The target is an S24 family peptidase from Pseudomonadota.

Target sequence: MASNSGKGGADYDGGRTTGFASPAGDAIEGPIDLGEVLDLRRPHRYPVRVLGDALRERGIHPGDILIADAAAPPADGRVCIAMVHGDVWVCQIAYKRGQWWLRPASGAREPLPVVAEDDIEVWAVVAALVRTEV

Starting minibinder sequence: MEELEKLFQQFFEILNKGNDEEVKVLARELSVVFRLHKEYIQLERMLEEFADDEEAREEIEEEMEEIEEEMEEVMEEFKEMLEEYEERRKQ

Modelled complex:
């Protein structure tokens, strides 16, 4: 099945000349190279499929593909893949009052402080999300 | 680096099916590989910084070779652990 890169899917209204206006206007970029957008040629970026529902409130669903970047430094607000006491988590990083924290799911649980002795290690920061089934 | 990507994906396929004590042992070993990988990446960045200093580049490249050797050893050990885990699942 050939992939379609335009907005021809709204054919009942005459394709790209539909009567619907986007709030973002009509800023349609040309052809998109996903390998370039996702920067997949970098040796430290690894696709990872999401396991379950822990990050649903962040809009990340089972079956989503996260592009993990092992070279990216942790930063406030970023999502990461981390080992926490032998368990692998997808969690959000927070920096507050000089302390780093990991939040397993947005708003649902107390953040966990990051300390070296707790066998906590951030493996990669999530650079992108790809959803193949909508 | 294609080998690391394959091992990483293989580990996550196992994790998708369950996270028992054997999977936690695998996770700890994979963490060692990621630690070494990040050190390697830092050295790659240093090579770019010292592009005009041949002696510094040679020293950095020697360190990178040592890390690659250690990574290869740990990655091979991890691969064996994955194979043993998968064989136990078949039985």
């Amino acid at each position: 099945m050939a992939s379609n890169s335009g907005k021809g899917g709204a054919d009942y209204d005459g394709g790209r000349t539909t009567g619907f206006a986007s709030p973002a206007g009509d800023a349609i970029e040309g052809p998109i190279d996903l390998g370039e957008v996702l920067d997949l040629r970098r040796p430290h970026r690894y696709p990872v499929r999401v396991l379950g529902d822990a990050l649903r409130e962040r809009g990340i669903h089972p079956g989503d593909i996260l592009i993990a970047d092992a070279a990216a430094p942790p930063a406030d607000g970023r999502v990461c893949i981390a080992m926490v006491h032998g368990d692998v988590w997808v969690c959000q990083i927070a920096y507050k009052r000089g302390q780093w924290w990991l939040r397993p799911a947005s708003g649902a649980r107390e953040p966990l402080p990051v300390v070296a002795e707790d066998d906590i290690e951030v493996w990669a920061v999530v650079a992108a999300l790809v959803r193949t089934e909508v | 680096m294609e080998e690391l990507e394959k091992l990483f994906q293989q580990f996550f396929e196992i994790l998708n099916k369950g996270n028992d004590e054997e999977v936690k042992v695998l996770a700890r070993e994979l963490s060692v590989v990621f630690r070494l990988h990040k050190e390697y990446i830092q050295l790659e960045r240093m090579l770019e910084e010292f592009a005009d200093d041949e002696e510094a580049r040679e020293e950095i490249e020697e360190e990178m070779e040592e890390i690659e050797e250690e990574m290869e050893e740990v990655m091979e050990e991890f691969k064996e652990m994955l194979e043993e885990y998968e064989e136990r699942r078949k039985q």

Binding has not been measured; all structures and outcomes described here are computed predictions.

The first trial assesses H37E, and the variant is predicted to bind far more strongly than the starting design. In the binder's second helix, His37 touches and hydrogen bonds to target Tyr46. Glu37 keeps that bond and adds one to target His44, which binder Glu44 now also engages, while binder Lys38 and Ile41 reach target Ala70. A carboxylate probably suits this site because tyrosine and histidine can both donate hydrogen bonds to it. The variant becomes the parent sequence, on which the next substitution is made.

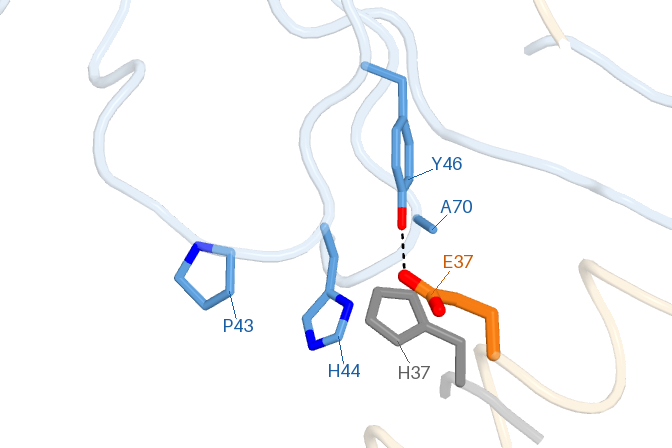
H37E is shown with the old side chain in gray, the new one in orange, and target Pro43, His44, Tyr46 and Ala70 in blue. Throughout, dashed lines are the polar contacts of just the one model drawn; a bond that most other predictions lack is treated as absent in the text.

K24R, when placed in the parent sequence, seems inconsequential for predicted binding. Lysine and arginine at this second-helix position both lie against target Gly86 and form a salt bridge with target Asp87, suggesting that either positive group serves. Lys24 stays.

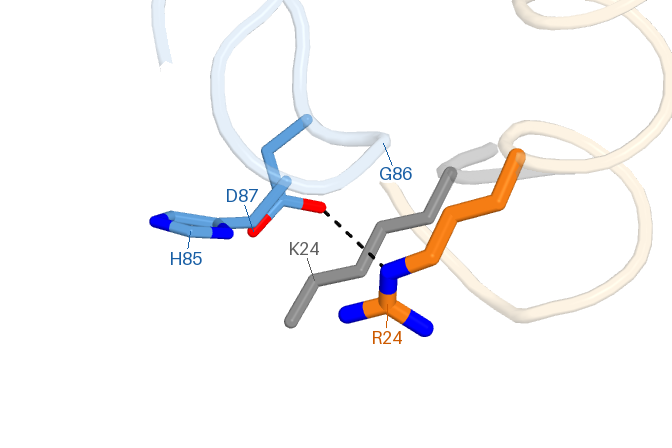
K24R is shown beside target His85, Gly86 and Asp87.

All told, the R28Y variant is expected to bind the target no differently. Binder Arg28, in the second helix, hydrogen bonds to the backbone of target His85 and pairs with target Asp119. Tyrosine instead rests against target Met83, His85, Gly86 and Asp119, so added packing may offset the lost polar bonds. It is not adopted.

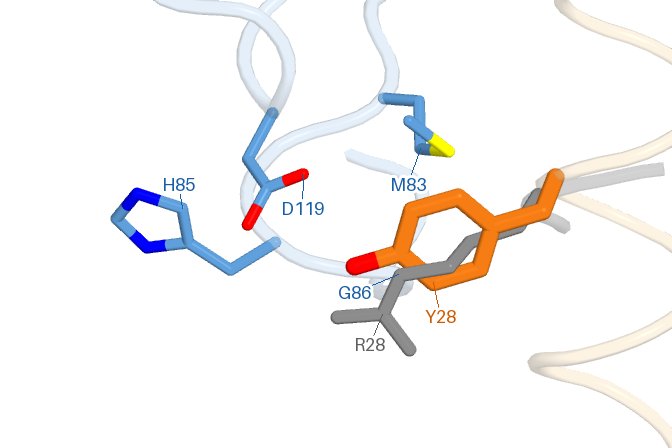
R28Y is shown with target Met83, His85, Gly86 and Asp119.

The next trial assesses R28H, and modelled binding is about as strong as that of the parent sequence. Histidine replaces the salt bridge to target Asp119 with a hydrogen bond, and contacts target Met83 instead of the His85 backbone. The exchange appears even, and Arg28 remains.

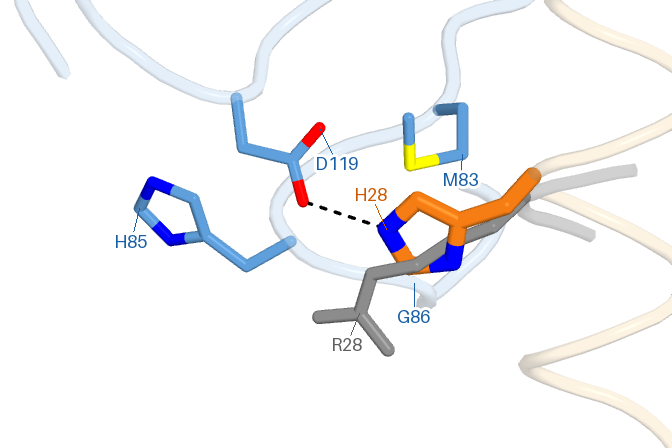
R28H is shown near target Met83, His85, Gly86 and Asp119.

It seems that R28Q has little bearing on computed binding. Glutamine loses the bonds to target His85 and Asp119 and only grazes target Met83. Although hydrogen bonds also shift elsewhere, this tolerance suggests that binder position 28 contributes little. The parent sequence is unchanged.

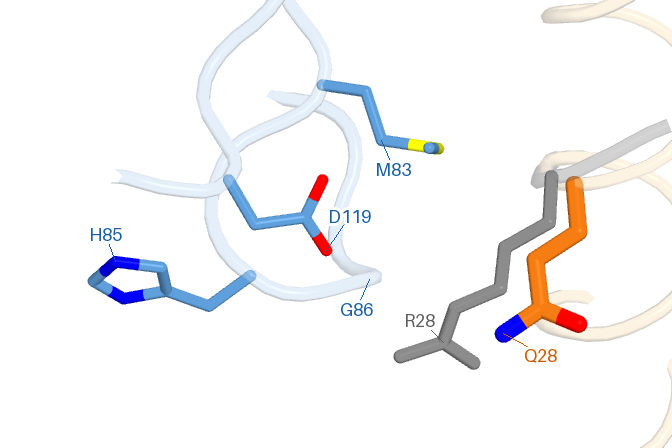
R28Q is shown alongside target Met83, His85, Gly86 and Asp119.

Overall, the N16Q variant is predicted to bind the target more strongly. Asn16, in the binder's first helix, touches only target Leu51. Glutamine hydrogen bonds to the backbone of target Arg49 and Leu51 and lies against Val50 and Leu51, and binder Gln9 gains a bond to the backbone of target Pro47. The extra methylene plausibly brings the amide within reach of the target's main chain. N16Q is carried forward.

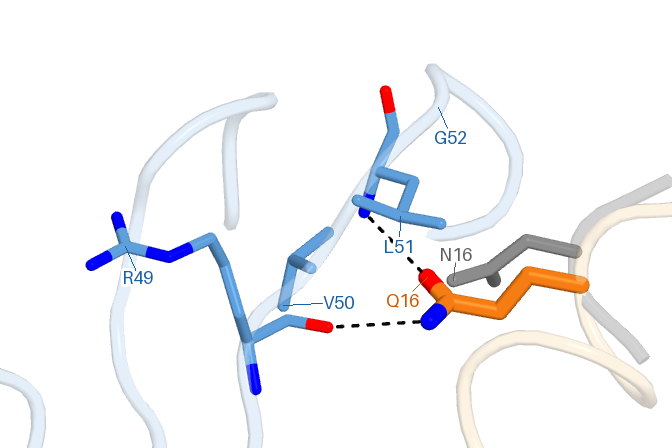
N16Q is shown with target Arg49, Val50, Leu51 and Gly52.

Binding is next assessed for F12V, which is computed to bind less strongly than the parent sequence. From the first helix, binder Phe12 spans target Val48, Arg49 and Val90, whereas valine reaches only Val48. The backbone bonds from binder Gln9 to target Pro47 and from binder Gln16 to target Arg49 also disappear. Valine is probably too small to cover these strands, and Phe12 is retained.

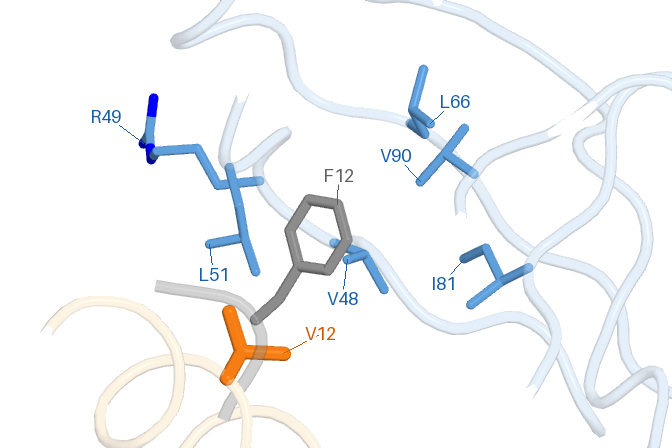
F12V is shown among target Val48, Arg49, Leu51, Ile81 and Val90.

Placed in the parent sequence, E5A appears favorable to predicted binding. Binder Glu5, in the first helix, touches target Pro47, while alanine sits against target Tyr46. Binder Glu44 gains packing against target His44, but binder Gln9 loses its hold on target Pro47. A small, helix-favoring residue may fit better beside the tyrosine ring, although the contacts do not clearly explain the gain. E5A joins the parent sequence.

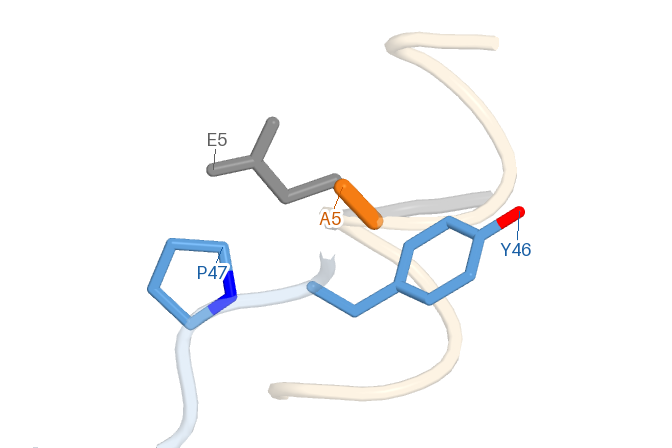
E5A is shown next to target Tyr46 and Pro47.

On balance, the D52G variant binds the target no differently in the prediction. Neither aspartate nor glycine at this binder loop position makes lasting contact with the target, which is consistent with the result. Asp52 is kept.

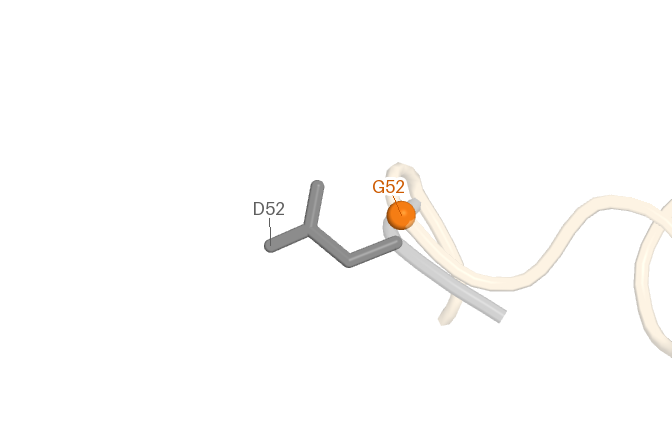
D52G is shown with no target residue close enough to be drawn.

F12V is assessed again, now with Ala5 present, and the variant is predicted to bind far less strongly than the parent sequence. Valine again gives up target Arg49 and Val90, and binder Gln16 loses both its bond to the target Arg49 backbone and its contact with Val50. Both trials suggest that the phenyl ring supports the neighboring glutamine as well as covering nonpolar surface. Phe12 stays.

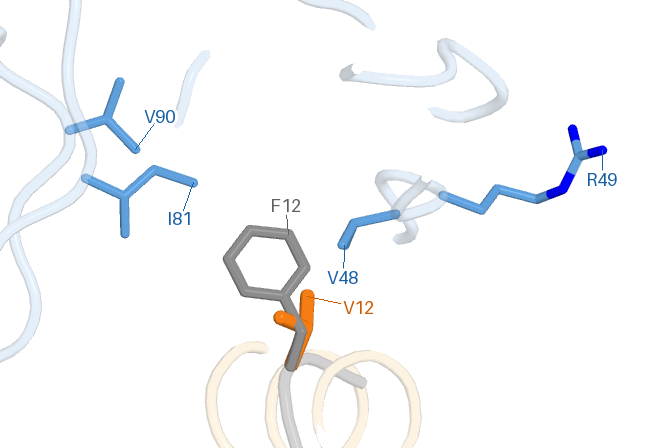
F12V is shown with target Val48, Arg49, Ile81 and Val90.

It appears that S31N is neutral for modelled binding. Ser31, in the binder's second helix, touches target Trp123. Asparagine adds a hydrogen bond to that residue and reaches target Met83 and Glu121. These contacts bring no evident benefit, perhaps because burying an amide costs its bonds to water. The substitution is set aside.

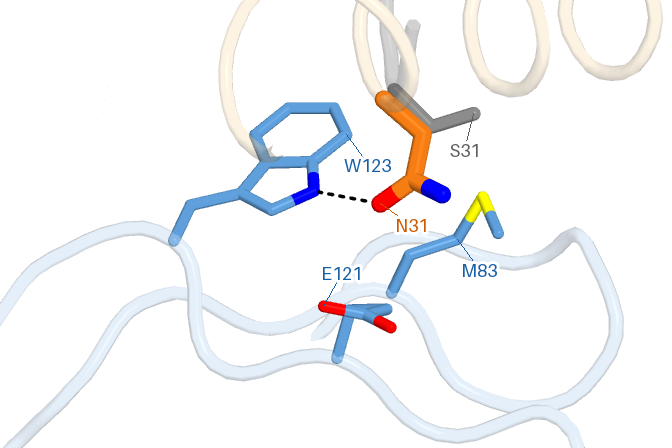
S31N is shown beside target Met83, Glu121 and Trp123.

All told, the F34Y variant is expected to bind the target far more weakly. Binder Phe34, in the second helix, lies against target Trp123. Tyrosine keeps this contact and hydrogen bonds to target Tyr46, but binder Leu4, Phe11 and Phe12 lose contact with target Tyr46, Trp123 and Arg49, respectively. Accommodating the hydroxyl may displace the first helix, at a cost the new bond cannot repay. Phe34 is retained.

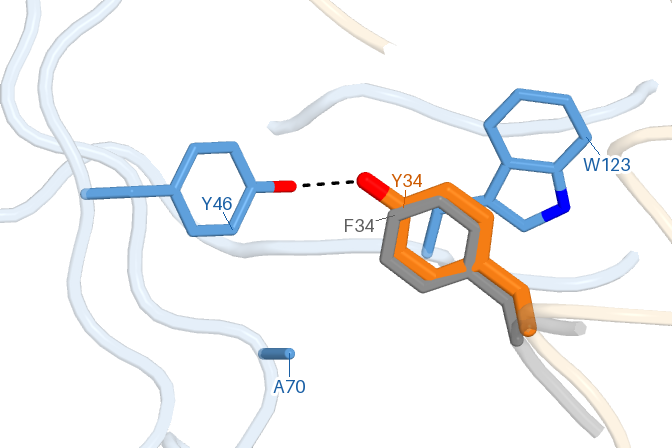
F34Y is shown with target Tyr46, Ala70 and Trp123.

R28H is reassessed in the current parent sequence, and its computed binding is about equally strong. In this background binder Arg28 only rests against target Met83, and histidine makes glancing contact with target Met83 and Gly86. There seems to be little to lose here, and the parent sequence stands.

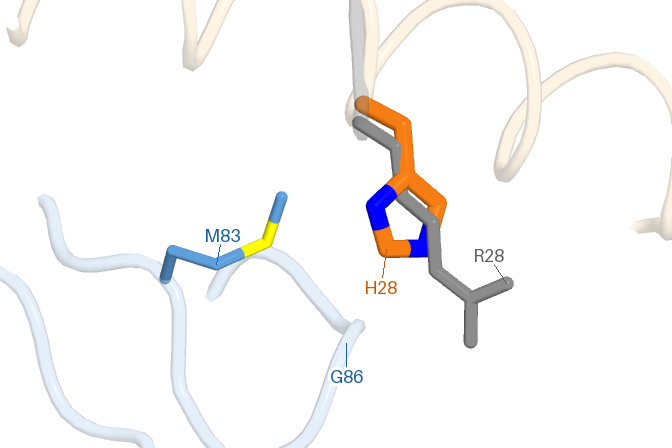
R28H is shown near target Met83 and Gly86.

R45T, introduced into the parent sequence, seems not to matter for predicted binding. Binder Arg45, in the second helix, hydrogen bonds to the backbone of target Ala71, while the shorter threonine has no persistent target contact. That bond is probably dispensable, but threonine offers no gain and is not kept.

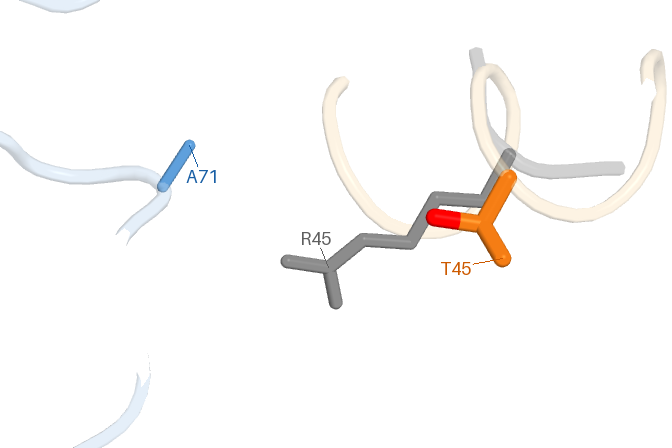
R45T is shown beside target Ala71.

Overall, the I41M variant is modelled to bind the target more weakly. From the second helix, binder Ile41 fits against target loop residues His44, Ala70 and Ala71. Methionine loses Ala70, and binder Glu44 and Arg45 release target His44 and Ala71, although binder Ser31 gains hydrogen bonds. Branched isoleucine may seat this end of the helix better than a long, flexible side chain does. Ile41 remains.

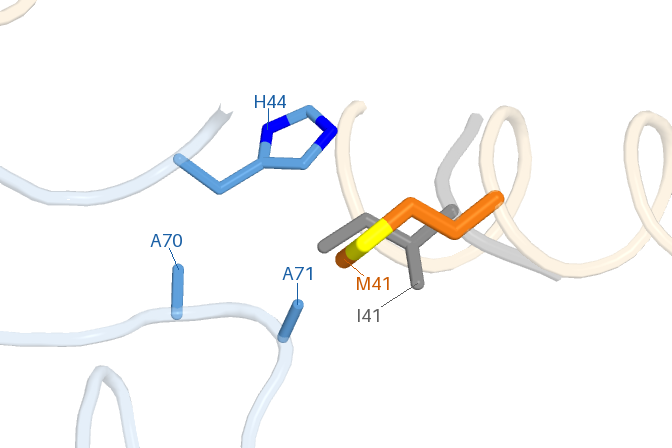
I41M is shown with target His44, Ala70 and Ala71.

The next trial assesses R45K, which is predicted to bind about as strongly as the parent sequence. Lysine preserves the charge but loses the bond to the backbone of target Ala71. Together with threonine, it suggests that neither feature matters much here. Binder Arg45 stays.

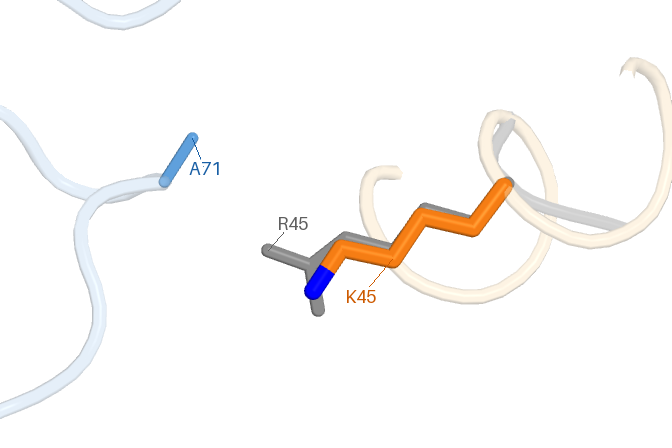
R45K is shown next to target Ala71.

It seems that E13K is inconsequential for computed binding. Both side chains at this first-helix position touch target Leu51, presumably through their aliphatic portions, which would explain why reversing the charge is tolerated. The substitution is not carried forward.

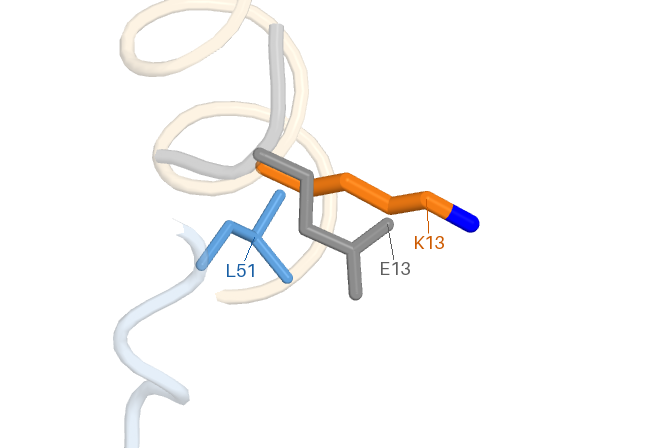
E13K is shown alongside target Leu51.

In sum, the A27L variant is predicted to bind the target far more weakly. Ala27, in the binder's second helix, only brushes target Met83, Val88 and Trp123. Leucine presses against target Asp87, Val88 and Trp123, but binder Phe11 loses the latter two and binder Lys24 loses its salt bridge to Asp87. The larger side chain probably crowds out its neighbors, so sparse contact need not mean spare room. Ala27 is retained.

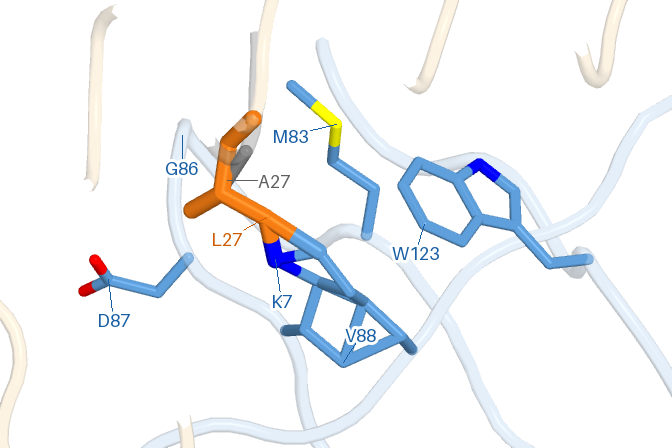
A27L is shown among target Met83, Gly86, Asp87, Val88 and Trp123.

The best design combines H37E, N16Q and E5A. It is predicted to bind far more strongly than the starting design, and its interface is modelled with confidence.

Final sequence: MEELAKLFQQFFEILQKGNDEEVKVLARELSVVFRLEKEYIQLERMLEEFADDEEAREEIEEEMEEIEEEMEEVMEEFKEMLEEYEERRKQ

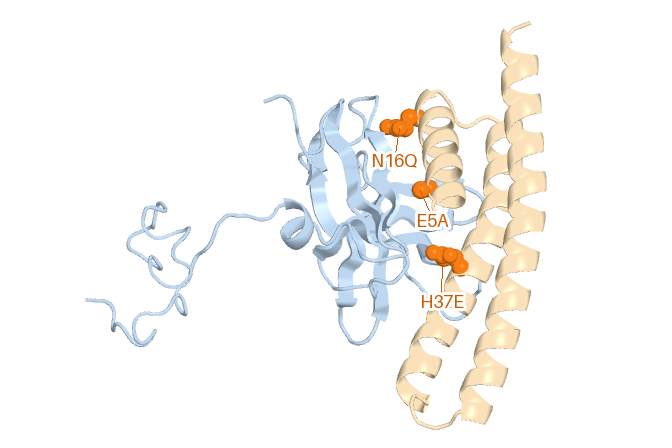
The final complex is shown with the target in pale blue, the binder in pale orange and the side chains that differ from the start as orange spheres.

The predictions favor a binder whose two helices lay a nonpolar face across target Tyr46, Val48, Val88, Val90 and Trp123. Binder Phe8, Phe11, Phe12 and Phe34 supply much of that face, although only the last two are tested. Position 12 favors a large ring over valine, position 34 a ring without a hydroxyl, and position 41 isoleucine over methionine. Alanine is preferred to glutamate at position 5 and to leucine at position 27.

Around this core, the predictions favor polar groups that match their partners in reach and chemistry: glutamate at binder position 37 for target His44 and Tyr46, and glutamine at position 16 for the backbone of target Arg49 and Leu51. Either lysine or arginine serves at position 24, opposite target Asp87, and binder positions 13, 28, 31, 45 and 52 tolerate the substitutions tried. The changes to avoid are those that shrink, crowd or add a hydroxyl to the nonpolar core, since even a substitution that gains contacts of its own can lower predicted binding when its neighbors lose theirs.